Researcher: What makes this site chemically awkward for a binder? The target is the nicotinamide-nucleotide amidohydrolase PncC from Eubacteriales, and the binder is a 69-residue minibinder.

Modeller: It mixes oily side chains with lysines, an aspartate and exposed backbone, so a binder must bury grease while still answering charge and polarity. All structures here are predicted, and each change in binding is a model's estimate from those interfaces, not a measurement.

Researcher: These are the two sequences.
Target: MITLTDIDVIKLLRKNNLNADTLQENVVAKLREKGVRLATAESCTGGLLSERITAVSGASDVFDFGVCTYANEMKHKVLGVSNETLSVLGAVSAETAMQMAEGARKISGADLAVSTTGIAGPTGGTPEKPIGLVFCGISTKDKSYAVKLMLGGSINKTNSRSYIRKLTSDAVFLTILSILQ
Starting binder, the first parent sequence: SLFDRFSKLFNEVREKYGEENEEVSDLLVDWFWEFIGLYGEKEISDSEFKSQAREVVEKVAELREKARQ

Modeller: In the starting model, the binder's helix 1 sets F3, F6 and F10 on the target's I2. Helix 2 runs past the target's K11 and K15 to its final helix, around L177 and S178. Helix 3 has no steady contact.

Researcher: The first candidate carries V29Y, W33F and Y39F, all on the binder's helix 2. How does it fare?

Modeller: It is predicted to be strongly damaging, so the parent sequence stays. Y29 keeps V29's packing on the target's D8, K11, L12 and K15 and adds a hydrogen bond to D8. F33 loses W33's packing on L174 and L177, while F39 keeps Y39's contacts. The smaller ring at 33 may cost some burial, but three mutations arrive together and none can be blamed alone.

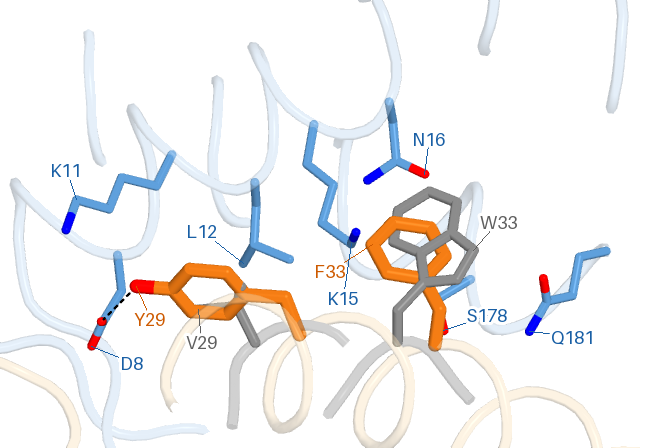
Binder mutations V29Y and W33F near the target's D8, K11, L12 and S178, with old side chains gray, new ones orange and target residues blue. Throughout, dashed lines are the polar contacts of just the one model drawn; some don't hold up in repeat predictions, and the text doesn't count them.

Researcher: Next is F10K alone, in the middle of helix 1. F10 packs on the target's I2.

Modeller: F10K is a far poorer predicted binder, and it is dropped. The model finds no reliable placement for K10, so its new contacts can't be read. Probably a charged lysine is a poor replacement for an oily ring against isoleucine.

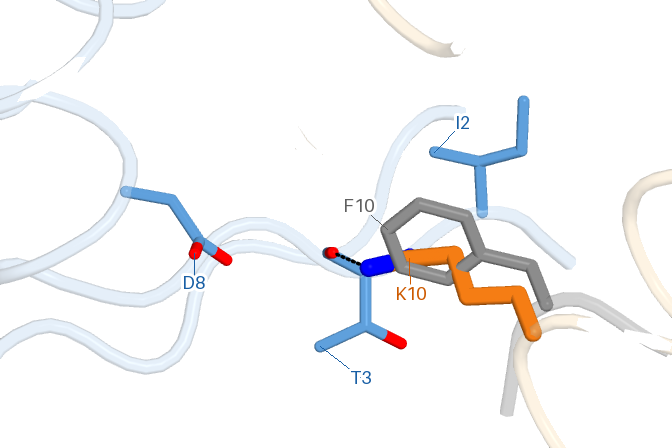
Binder mutation F10K near the target's I2, T3 and D8.

Researcher: Now R14K on helix 1, E41N at the end of helix 2 and E48S on helix 3, together.

Modeller: This candidate ranks higher in the predictions, and all three mutations enter the parent sequence. K14 repeats R14's contacts, a hydrogen bond to the backbone of the target's T3 and a salt bridge with D8. N41 gains a hydrogen bond to the backbone of I179, where E41 had only marginal contact. Position 48 touches nothing before or after. The N41 bond is a plausible source of the gain, though the trio isn't separated.

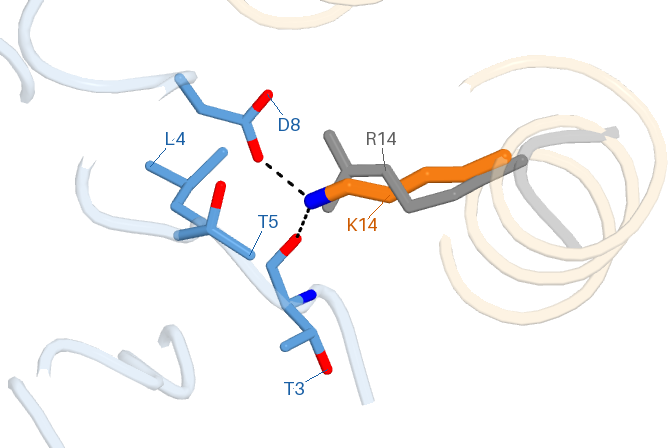
Binder mutation R14K near the target's T3, L4, T5 and D8.

Researcher: What about S7Y? S7 sits on helix 1, against the target's first residues.

Modeller: By the computed score it is far inferior, and the parent sequence is unchanged. S7 packs on the target's M1 and I2 and hydrogen-bonds to I2's backbone; Y7 keeps only the M1 packing. K14 also loses its bond to T3's backbone. The likely problem is size: tyrosine is much bulkier than serine.

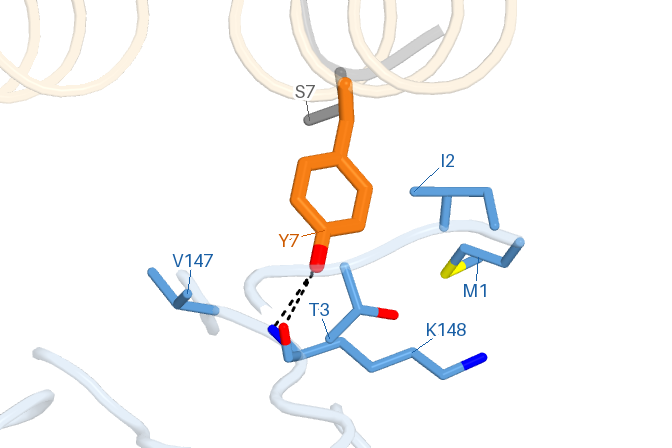
Binder mutation S7Y near the target's M1, I2, T3, V147 and K148.

Researcher: Then E34R, on helix 2, a full reversal of charge.

Modeller: It is predicted to be tolerated, with about the same rank, and it isn't carried forward. Both E34 and R34 only graze the target's Q181, so there is presumably little for the charge to act on.

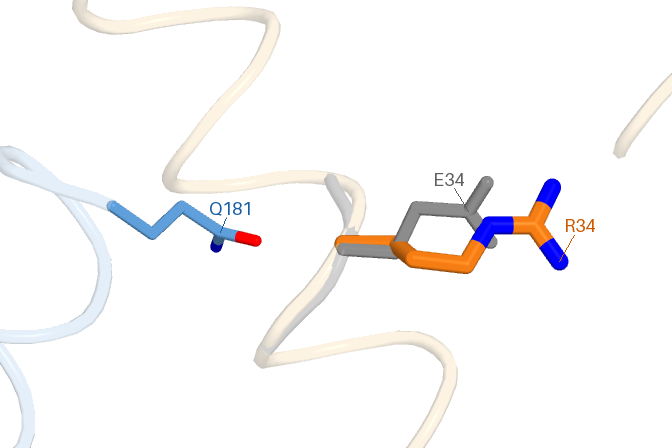
Binder mutation E34R beside the target's Q181.

Researcher: The next candidate combines F3Y, N11D and K14Q on helix 1 with I36V on helix 2.

Modeller: The combination is predicted to be highly damaging, and the parent sequence stands. Y3 still packs on the target's I2 and Y145 and gains a hydrogen bond to A146's backbone. But D11 keeps T3's backbone and loses M1's, Q14 swaps the salt bridge with D8 for a hydrogen bond, and V36 drops I179. Losing the positive charge opposite D8 may matter, but the four changes can't be separated.

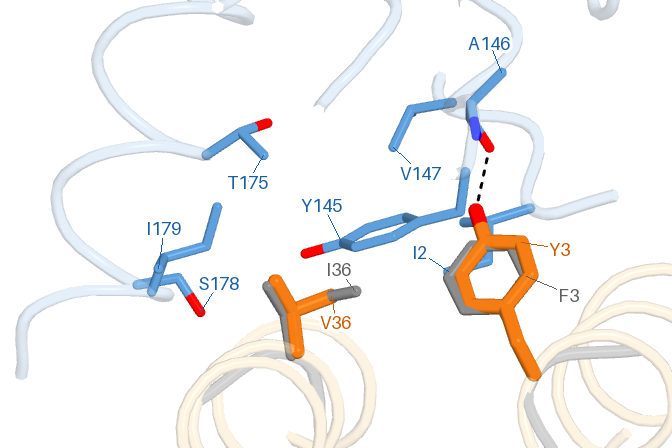
Binder mutations F3Y and I36V near the target's I2, Y145, A146, S178 and I179.

Researcher: And E22Q, D30E and Y39E on helix 2, with K42Q in the loop after it?

Modeller: That candidate ranks much lower by prediction and is set aside. Q22 and Q42 replace salt bridges, with the target's K11 and D142, by hydrogen bonds. E30 keeps D30's salt bridge with K15. E39 gains a salt bridge with K143 but gives up Y39's packing on Y145. Lost charge pairs and a lost aromatic ring could both contribute; the set doesn't say which dominates.

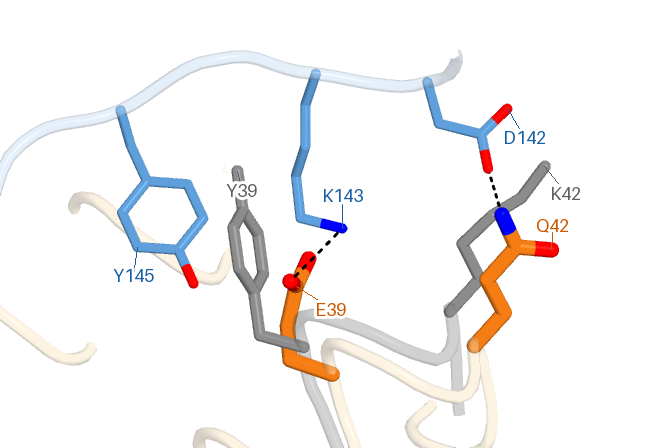
Binder mutations Y39E and K42Q near the target's D142, K143 and Y145.

Researcher: V29A tests a single position on helix 2. V29 packs on the target's D8, K11, L12 and K15.

Modeller: V29A is a poorer predicted binder, so V29 stays. A29 retains only the packing on L12. Alanine is smaller than valine, and the lost coverage probably explains the drop.

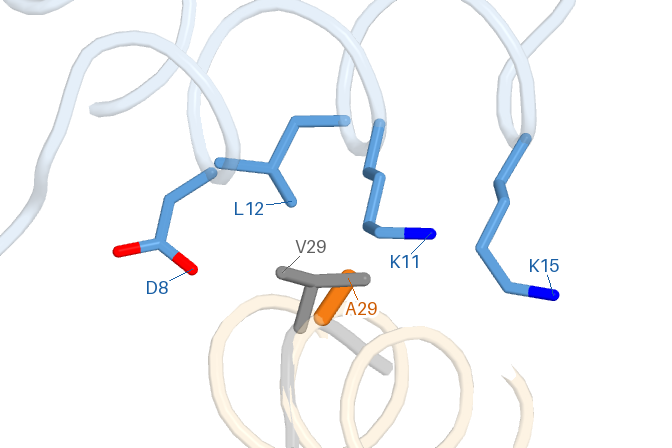
Binder mutation V29A near the target's D8, K11, L12 and K15.

Researcher: Now F3L and K14N on helix 1, with V60A on helix 3.

Modeller: The outcome is predicted to be severely damaging, and nothing is kept. L3 packs on the target's Y145 but no longer on I2. N14 loses both the salt bridge with D8 and the bond to T3's backbone, while position 60 never touches the target. The uncharged N14 is a reasonable suspect, but F3L and V60A come with it.

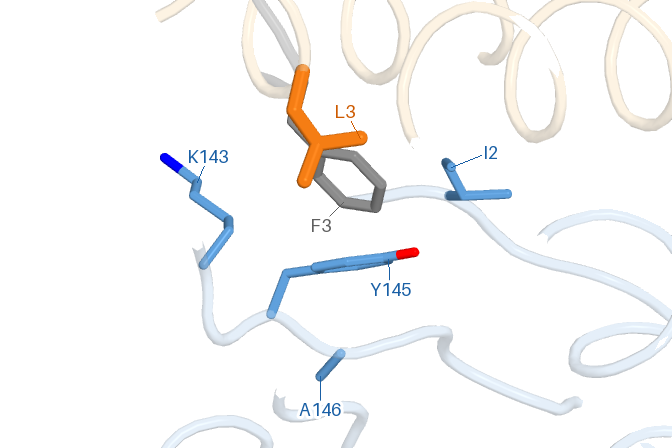
Binder mutation F3L near the target's I2, K143, Y145 and A146.

Researcher: Next is G40T, near the end of helix 2, where G40 makes only slight contact with the target's Y145.

Modeller: It is predicted to be advantageous, and T40 joins the parent sequence. T40 hydrogen-bonds to Y145 and packs on I179, and the neighbouring I36 now packs on Y145 too. Some hydrogen bonds from S25 and W33 disappear, yet the balance is favourable. Glycine has no side chain to offer, so the new contacts are the likely reason.

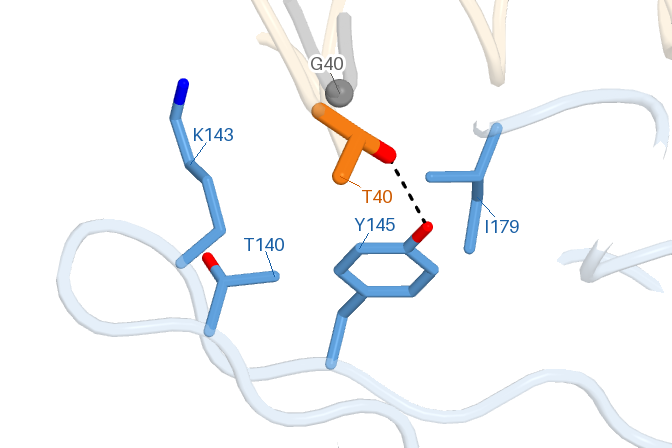
Binder mutation G40T near the target's T140, K143, Y145 and I179.

Researcher: Position 34 again, this time as E34A.

Modeller: The predicted rank hardly moves, so the parent sequence keeps E34. A34 grazes the target's Q181 just as E34 does. Removing the charge, like reversing it, seems to matter little at this edge.

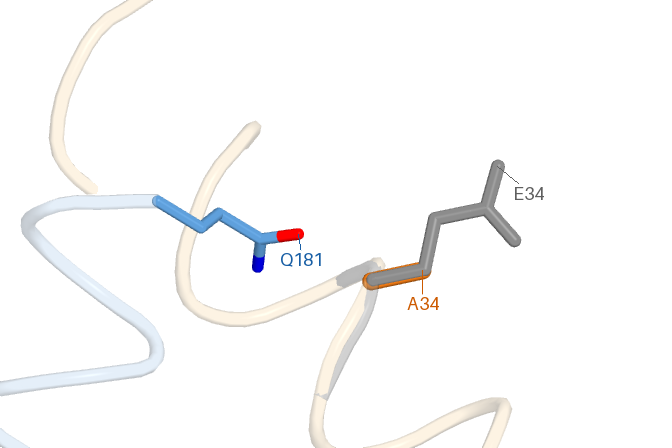
Binder mutation E34A beside the target's Q181.

Researcher: What of F10D on helix 1 with E22A, D30A and F32K on helix 2?

Modeller: Together they are predicted to be damaging, and none is adopted. D10 loses F10's packing on the target's I2 and L4. A22 and A30 lose their salt bridges with K11 and K15. K32 gains a salt bridge with D8 and a hydrogen bond to T3's backbone, but no longer packs on L12. Those polar gains apparently don't repay the lost grease and charge, though the shares are unknown.

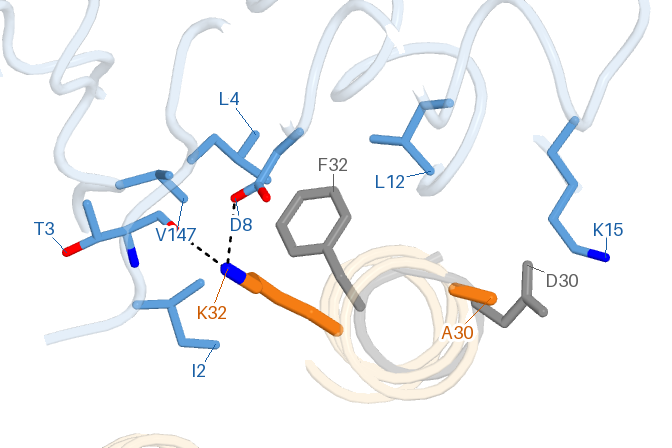
Binder mutations F32K and D30A near the target's I2, L4, D8, L12 and K15.

Researcher: Another set on helix 2: E22F, S25P, D30P and E34I.

Modeller: This is a far inferior candidate by the computed score, and it is rejected. The model can't place the altered side chains reliably, so contacts can't explain the result. Proline disfavours the interior of a helix, and two of them here may disturb the whole segment.

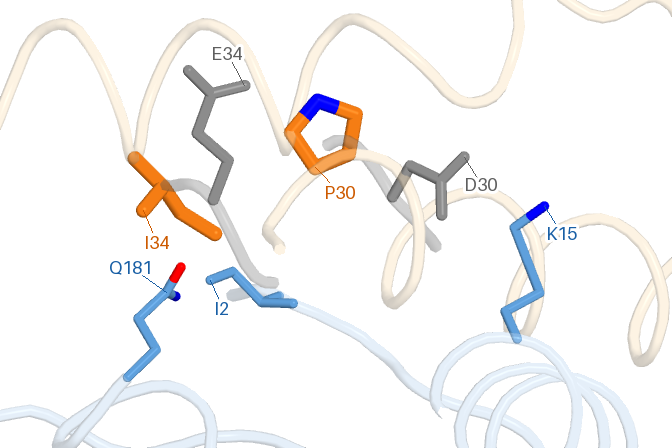
Binder mutations D30P and E34I near the target's I2, K15 and Q181, with the variant laid onto the earlier design's pose.

Researcher: E43S, in the loop after helix 2?

Modeller: It looks neutral in the predictions, and E43 remains. E43 has only marginal contact with the target's K143, and S43 has none. Y39 and K42 lose backbone hydrogen bonds to K143 while W33 gains contacts with Q181, perhaps an even trade.

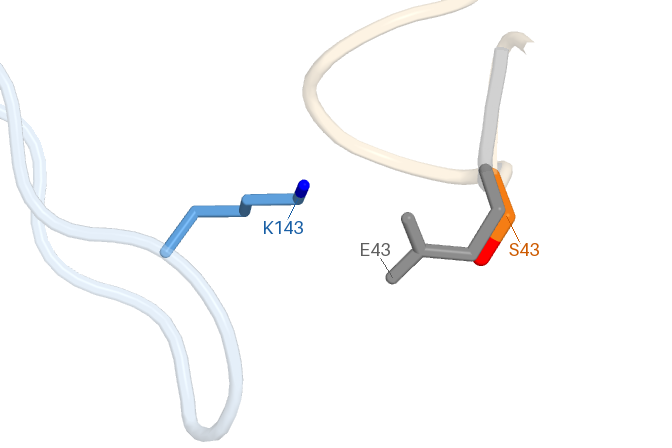
Binder mutation E43S beside the target's K143.

Researcher: Then K14R, T40G and Q52R, on helices 1, 2 and 3 in that order.

Modeller: The trio ranks lower by prediction, so K14, T40 and Q52 stay. R14 makes the same contacts as K14, and position 52 touches nothing. G40 loses the hydrogen bond to the target's Y145 and the packing on I179. That fits the earlier gain from G40T, but this set doesn't isolate it.

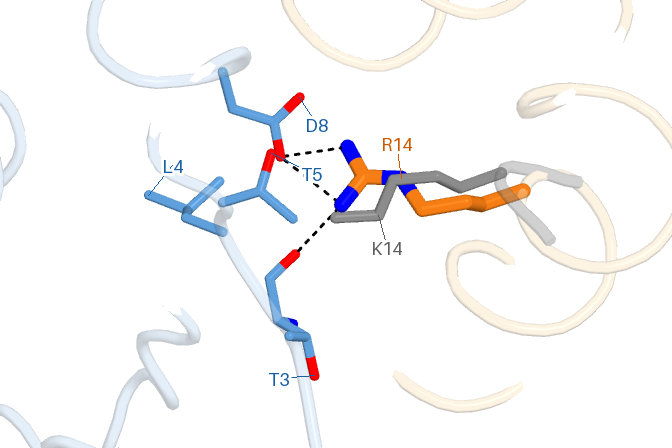
Binder mutation K14R near the target's T3, L4, T5 and D8.

Researcher: The next candidate has F3L and S7A on helix 1, with V29Y and W33F on helix 2.

Modeller: It is a better predicted binder, and all four mutations enter the parent sequence. L3 keeps the packing on the target's I2 and Y145. A7 keeps M1 and I2 but loses the bond to I2's backbone. Y29 gains a hydrogen bond to D8, and F33 still packs on L177 and S178. The contacts are mixed and don't clearly explain the gain. V29Y and W33F also appear in the first candidate, which fares badly with Y39F in a different parent, so their effect depends on company or background.

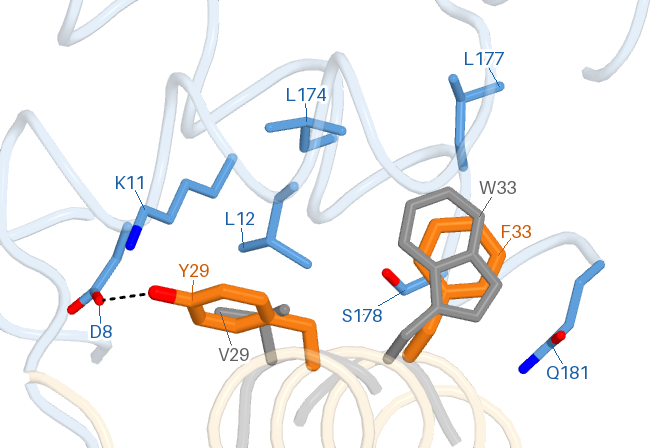
Binder mutations V29Y and W33F near the target's D8, K11, L12, L177, S178 and Q181.

Researcher: And N11V on helix 1? N11 hydrogen-bonds to the backbone of the target's M1 and T3.

Modeller: N11V is predicted to be damaging, and N11 stays. V11 has no steady contact, F10 loses its packing on I2 and L4, and K14 loses its bond to T3's backbone. Valine's side chain can't hydrogen-bond, which probably accounts for part of the loss.

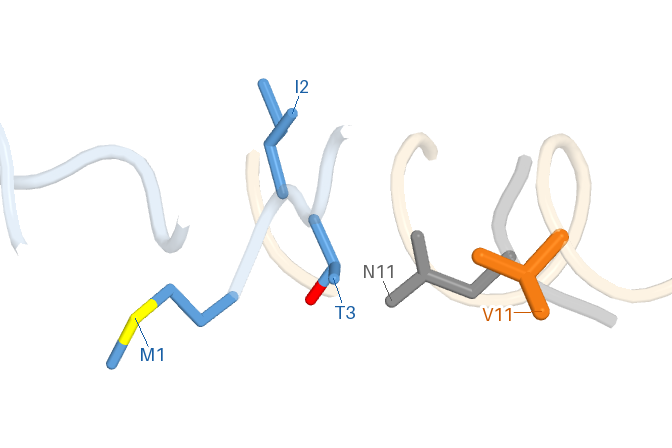
Binder mutation N11V near the target's M1, I2 and T3.

Researcher: Which sequence is best overall?

Modeller: The current parent sequence, with F3L, S7A, R14K, V29Y, W33F, G40T, E41N and E48S. It is predicted to rank far above the start.
Best design: SLLDRFAKLFNEVKEKYGEENEEVSDLLYDWFFEFIGLYTNKEISDSSFKSQAREVVEKVAELREKARQ

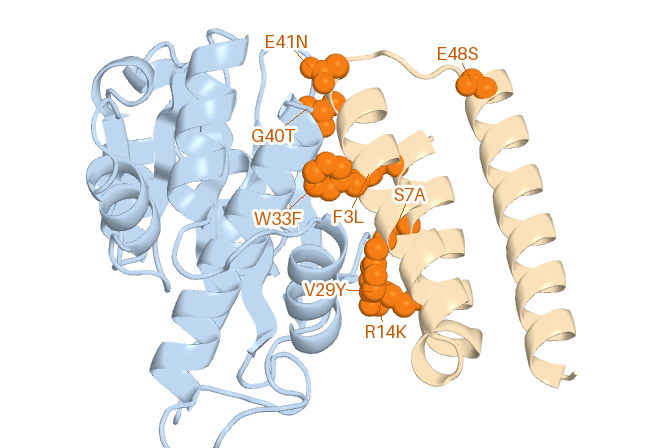
The whole final complex, with the target pale blue, the binder pale orange and side chains that differ from the start as orange spheres.

Researcher: So what does this target want from a binder?

Modeller: On helix 1, the predictions favor an oily residue at 10 for the target's I2 and L4, and a small one at 7. Position 3 accepts leucine in the best design, where it still reaches I2 and Y145. They favor asparagine at 11 for the exposed backbone of M1 and T3, and a positive charge at 14 for D8, with lysine and arginine not cleanly separated.

On helix 2, position 29 needs more bulk than alanine; tyrosine works in the best design. An aromatic at 33 covers the final helix, though tryptophan against phenylalanine is unsettled. Threonine beats glycine at 40. Acids at 22 and 30 suit K11 and K15, and F32 and Y39 look worth keeping, but the evidence at these four comes only from combined changes.

What the predictions advise against is charge at 10, bulk at 7, a side chain at 11 that can't hydrogen-bond, and, more tentatively, proline within helix 2. Position 34 is free to vary, at least to arginine or alanine. Whether any of these designs really binds remains unknown.